Client: The target is an HU family DNA-binding protein from Acetobacteraceae.

Target sequence: MSKAFIAAVIQDSIDCTGVAANQAASDLMEAIIKELKREGGFTLPSFGTFTVKKTKARKALNPRTGEPVKVKAGKTVRFKASPNLKKAV

Starting minibinder: MSKKEAIEKFAETFLRTSAELSEEIKELRKKGKSEKEKEKLERRIEKFFEEAAEFFEEILENQ

A model of the two together, with the target as the first chain:
């Protein structure tokens, strides 16, 4: 997605009130979630970047029974602020 | 709460907080507030997005 689209949605949503603003915010959240699923990251120009990190699957033993169990791979999401955040303030 | 309901609730909170921060940014730019006040607002914005990242993580884990 171009940075112009991202900036326009955030700025318009922030300055917009009422029912239209609520719908825009919901659409934005869904769009960000879809992009994180597809690309593993999402950047807000001048603010920062969301990054999806995968945790490794691993094997462990059940300490009670000694039986092997698999710990599933998972995902974490981190936000790293841009050095340019000062320009947005 | 369902995933859809959680997204909708978060979107409402996101919109309200974003509007508050937008007004604070406009006031800061208009009045020429101190560097300390700019840094405080910068940290609030950063924390706001860190909380959003935690929400996205929860949604992705629950697929």
């Amino acid at each position: 997605m171009s940075k112009a689209f991202i900036a326009a949605v955030i700025q318009d949503s922030i300055d917009c009130t009422g029912v239209a603003a609520n719908q825009a915010a919901s659409d934005l959240m869904e769009a960000i979630i879809k992009e994180l699923k597809r690309e593993g990251g999402f950047t807000l120009p001048s603010f920062g970047t969301f990054t999806v990190k995968k945790t490794k699957a691993r094997k462990a033993l059940n300490p009670r029974t000694g039986e092997p169990v698999k710990v599933k791979a998972g995902k974490t999401v981190r936000f790293k602020a841009s050095p340019n955040l000062k320009k947005a303030v | 709460m369902s995933k859809k309901e959680a997204i909708e609730k978060f979107a409402e909170t996101f919109l309200r907080t974003s509007a508050e921060l937008s007004e604070e940014i406009k006031e800061l730019r208009k009045k020429g507030k101190s560097e300390k006040e700019k840094e405080k607002l910068e940290r609030r914005i950063e924390k706001f997005f860190e909380e959003a990242a935690e929400f996205f993580e929860e949604i992705l884990e629950n697929q």

Consultant: All structures and outcomes here are computed, not measured by experiment.

Client: How does E8R+F10M fare?

Consultant: It is predicted to bind worse than the start. In binder helix 1, Glu8 grazes target Ser26 and Phe10 rests on target Met29. Losing the ring may matter, but the candidate has no reliable pose to show it.

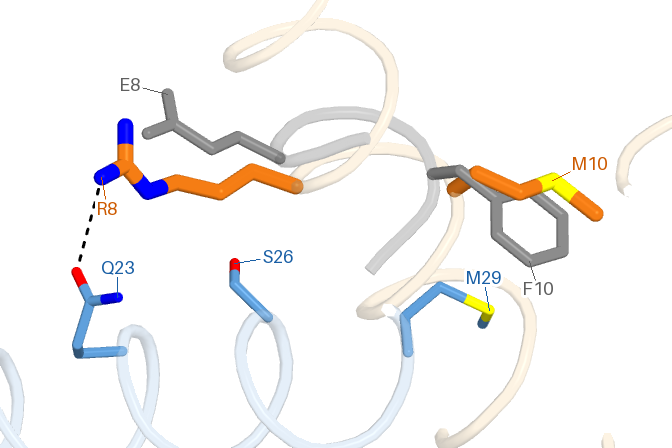
E8R+F10M near target Ser26 and Met29, with old side chains gray, new ones orange and target residues blue. In every panel, a dashed line is a polar contact in that particular model; the text goes by what most predictions agree on, which may be fewer bonds.

Client: What about S22I+R29W+I59L?

Consultant: A large predicted loss, with uncertain placement. Originally, binder Ser22 meets target Ile14, Ile59 meets target Ile33, and Arg29 hydrogen-bonds to the target's Ala88 backbone. Rigid tryptophan may be unable to keep that bond.

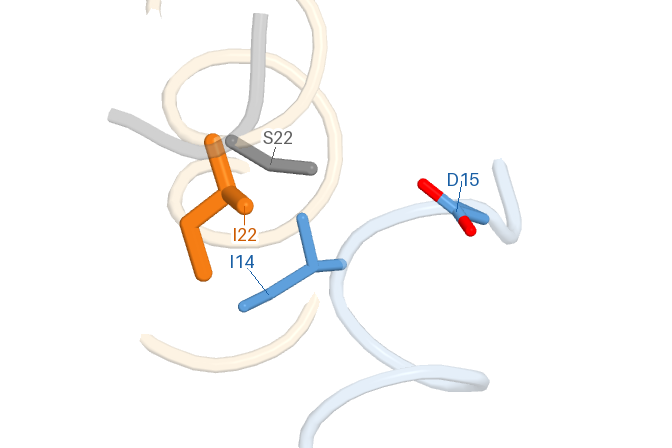
S22I overlaid on the earlier pose, near target Ile14 and Asp15.

Client: And F49M+A52F, in helix 2?

Consultant: That is computed to be strongly unfavorable. Binder Phe49 nestles among target Leu44, Phe47, Phe50 and Phe79, while binder Ala52 also touches target Phe50. No dependable pose emerges, but moving the ring plausibly underfills one spot and crowds the other.

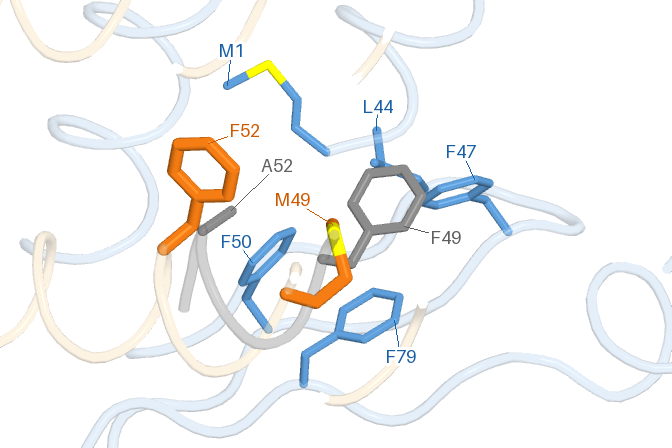
F49M+A52F with target Leu44, Phe47, Phe50 and Phe79.

Client: What does F49W+E61Y do?

Consultant: It is predicted to bind far worse, and its contacts are unresolved. Tryptophan may be too large for that aromatic pocket, though replacing binder Glu61, which skims target Gly74 and Lys75, could contribute.

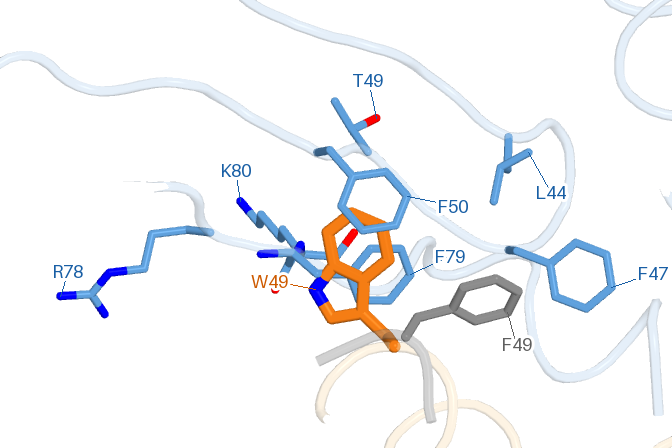
F49W overlaid on the earlier pose, among target Leu44, Phe47, Phe50 and Phe79.

Client: A11F+S22A?

Consultant: The predicted loss is large. Binder Ala11 lies against Ala25 and Ser26 of a target helix, probably leaving no room for a ring. Binder Ser22 also loses its hydroxyl beside target Ile14. The new arrangement is uncertain.

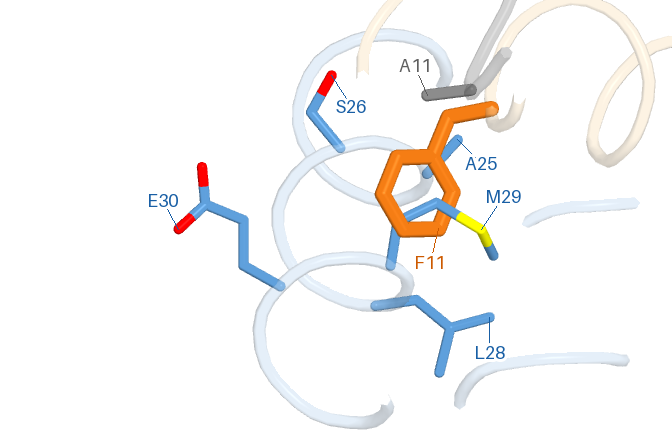
A11F overlaid on the earlier pose, near target Ala25, Ser26 and Met29.

Client: How about A11R+A52Q?

Consultant: This is computed to be very unfavorable, with no trustworthy pose. The binder's alanines facing target Ala25 and Phe50 become long polar residues, which probably fit poorly where methyl groups sit.

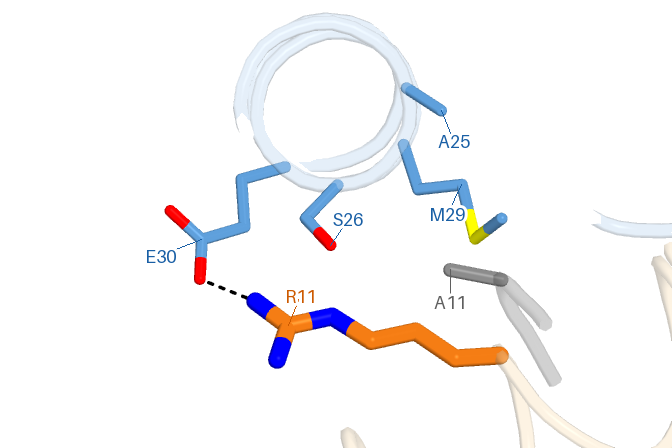
A11R beside target Ala25, Ser26 and Met29.

Client: And L15Q+L41F+A53M?

Consultant: It is predicted to bind much worse, so the start remains the incumbent. There, binder Leu15 touches target Ser13, Ala21 and Asn22, Leu41 meets target Val89, and Ala53 tucks against target Phe50, Val77, Arg78 and Phe79. Methionine could crowd those strands, but without a credible pose the cause stays open.

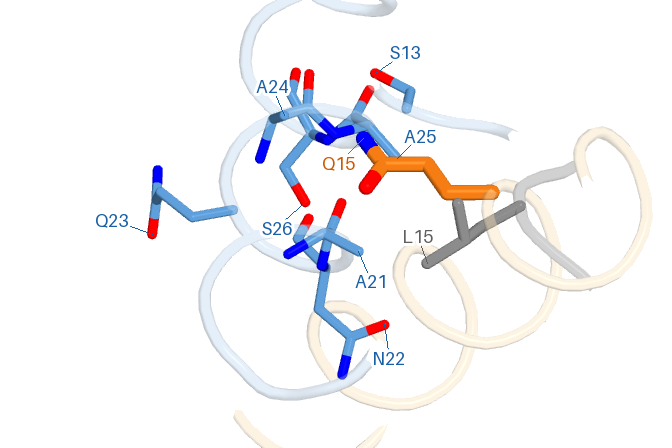
L15Q overlaid on the earlier pose, near target Ser13, Ala21 and Asn22.

Client: What happens with K38R+E61N?

Consultant: A predicted gain, making this the incumbent. Binder Asn61 lies against target Lys75 and hydrogen-bonds to its backbone, where glutamate only brushes it. An amide can donate as well as accept hydrogen bonds, which may help at a strand. Binder Arg38 keeps lysine's contact with target Val89, while Gln63 loses target Lys37.

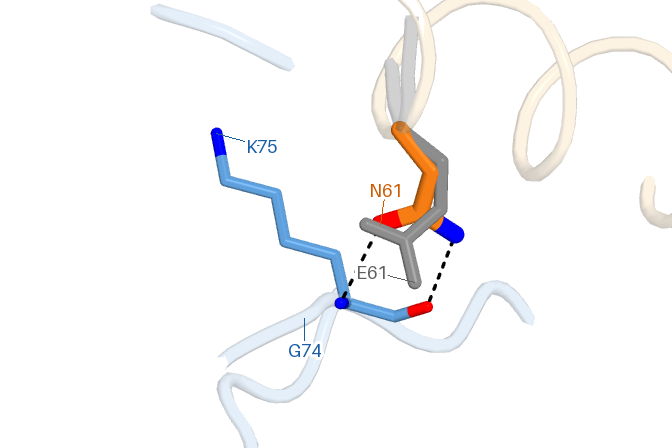
E61N beside target Gly74 and Lys75.

Client: K4M+A11V+E42D?

Consultant: It is computed to be strongly unfavorable and cannot be placed reliably. Binder Lys4 has no lasting target contact to lose. Branched Val11 may crowd the target helix, and Asp42 may fall short of target Leu85, Lys86 and Val89, which glutamate reaches.

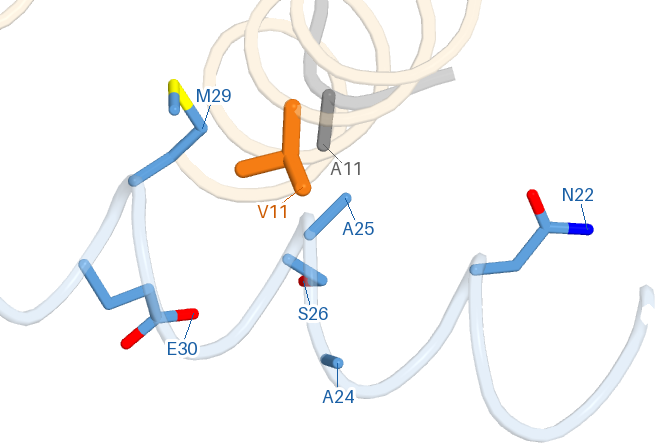
A11V overlaid on the earlier pose, near target Ala25, Ser26 and Met29.

Client: What about A11G+E42L?

Consultant: Predicted binding is about the same, so the incumbent stays. Binder Gly11 only grazes target Ala25 and Met29, where alanine sits snugly. Leu42 keeps target Leu85 and Lys86 but loses Val89. New contacts, binder Ile7 with target Met29 and Ile45 with target Leu85, may compensate.

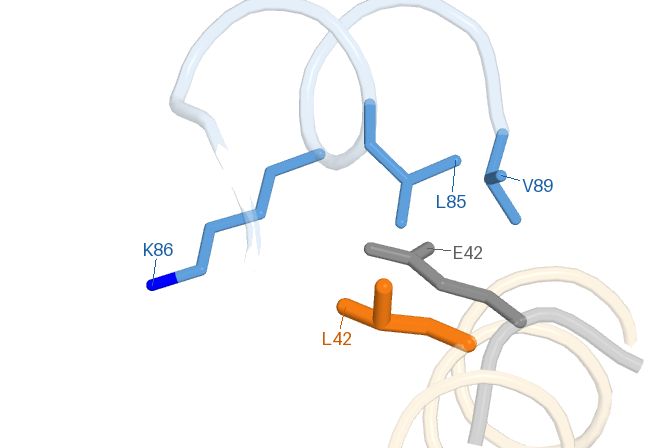
E42L with target Leu85, Lys86 and Val89.

Client: And L28Y+L41F+E46W?

Consultant: A large predicted loss. Binder Leu28 and Leu41 lie by target Val89, and Glu46 against target Ala81. Aromatic replacements may be too bulky here, though no clear pose confirms that.

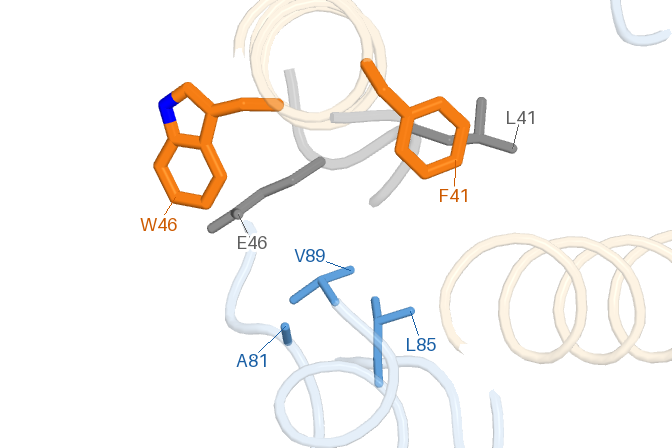
L41F+E46W near target Ala81, Leu85 and Val89.

Client: How does S18T+L28V+E42L do?

Consultant: It is predicted to bind better and becomes the incumbent. Binder residue 18 trades target Ile14 for Phe47, which binder Leu21 and Ile25 now also reach. Val28 still just skims target Val89, and Leu42 rests on target Leu85 and Lys86. Fuller hydrophobic cover of target Phe47 may explain it, but no edit is isolated.

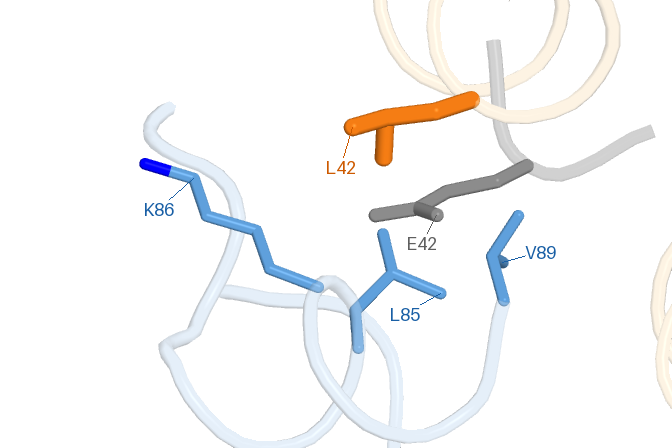
E42L beside target Leu85, Lys86 and Val89.

Client: F10N+F56H?

Consultant: That is computed to be highly unfavorable, without a convincing pose. Binder Phe56 sits among target Met29, Ile32, Ile33, Leu36, Phe50 and Val77, and Phe10 also covers target Met29. Polar replacements probably suit this oily surface poorly.

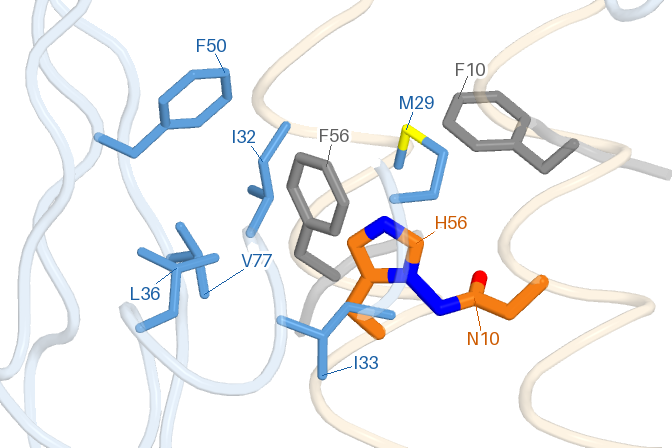
F10N+F56H among target Met29, Ile32, Ile33, Leu36, Phe50 and Val77.

Client: What does I7T+F49Y give?

Consultant: Essentially no predicted change, and neither edit is kept. Binder Tyr49 retains phenylalanine's neighbors, suggesting the pocket tolerates a hydroxyl. Thr7 gives up isoleucine's contacts with target Glu30 and Ile33 and scarcely reaches Met29.

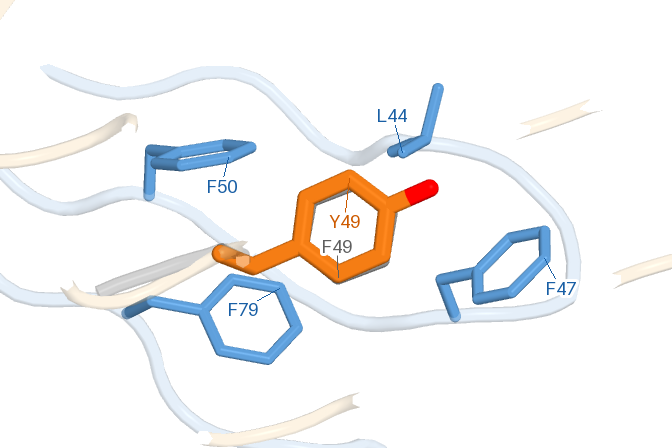
F49Y among target Leu44, Phe47, Phe50 and Phe79.

Client: And R38F+E50R?

Consultant: This candidate is predicted to bind worse. Binder Phe38 touches target Lys86 and Val89 but cannot make the hydrogen bond that the incumbent's Arg38 gives the target's Val89 backbone. Binder Thr18 also loses target Phe47, and either loss could matter. Binder residue 50 stays marginal to target Phe79.

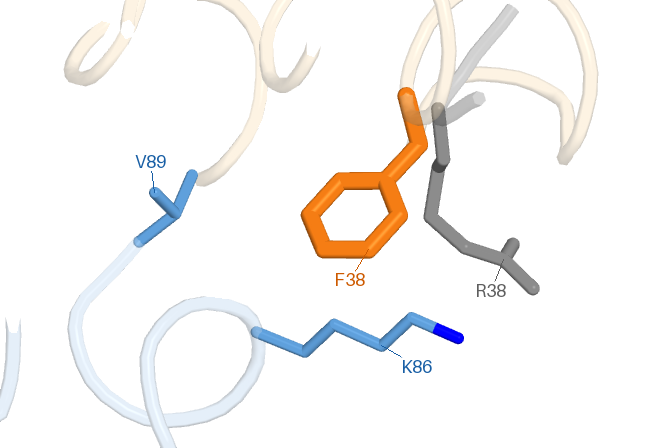
R38F beside target Lys86 and Val89.

Client: What about K3M+A11G?

Consultant: It is computed to be favorable, and both edits carry forward. Binder Lys3 sits near target Lys37, so neutral Met3, despite having no stable contact, plausibly relieves repulsion. Gly11 eases off target Ala25 and Met29, while binder Phe14 gains target Leu28. Neither edit can take sole credit.

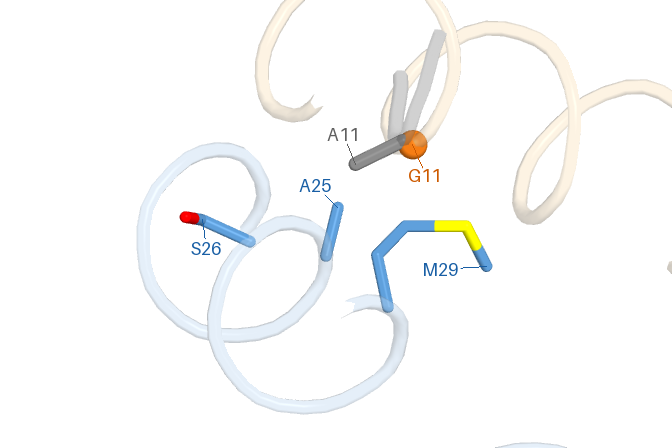
A11G near target Ala25, Ser26 and Met29.

Client: E12L+S22M+E57Q?

Consultant: Predicted binding is roughly level, so the incumbent stands. Binder Leu12 and Met22 firm up faint contacts with target Ala25 and Phe47. Gln57 keeps the hydrogen bond to the target's Val77 backbone but forfeits the salt bridge to target Arg78, and binder Arg29 loses its bond to target Ala88. These changes may cancel.

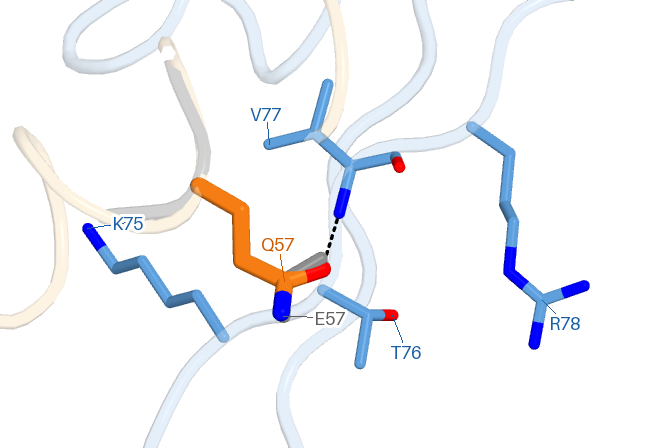
E57Q with target Thr76, Val77 and Arg78.

Client: Which design is best overall?

Consultant: The one carrying K3M+A11G+S18T+L28V+K38R+E42L+E61N, which has a confident modelled interface and is predicted to bind far better than the start.

Its sequence: MSMKEAIEKFGETFLRTTAELSEEIKEVRKKGKSEKEREKLLRRIEKFFEEAAEFFEEILNNQ

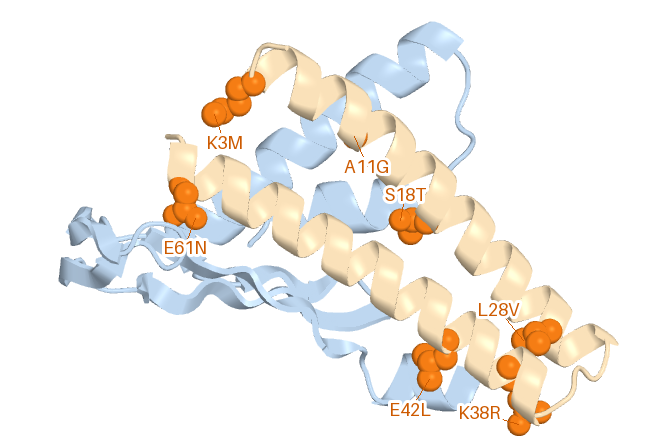
The final complex, with the target pale blue, the binder pale orange and side chains that differ from the start as orange spheres.

Client: What does this target want from a binder?

Consultant: The predictions favor a hydrophobic core, with binder Phe56 against the target's Met29 to Leu36 stretch and phenylalanine or tyrosine at binder position 49. Around these, binder Thr18, Leu21 and Ile25 cover target Phe47, and Leu42 meets target Leu85. At the edges, they favor binder Arg29, Arg38, Glu57 and Asn61 hydrogen-bonding to the target backbone, with Glu57 also pairing with target Arg78.

They also favor glycine or alanine at binder position 11, small residues at 52 and 53, and probably no positive charge near target Lys37. Polar replacements for binder Phe10 and Phe56, methionine or tryptophan at 49, and aromatics at 28, 38, 41 and 46 all accompany predicted losses. Every candidate combines edits, so these preferences remain inferences.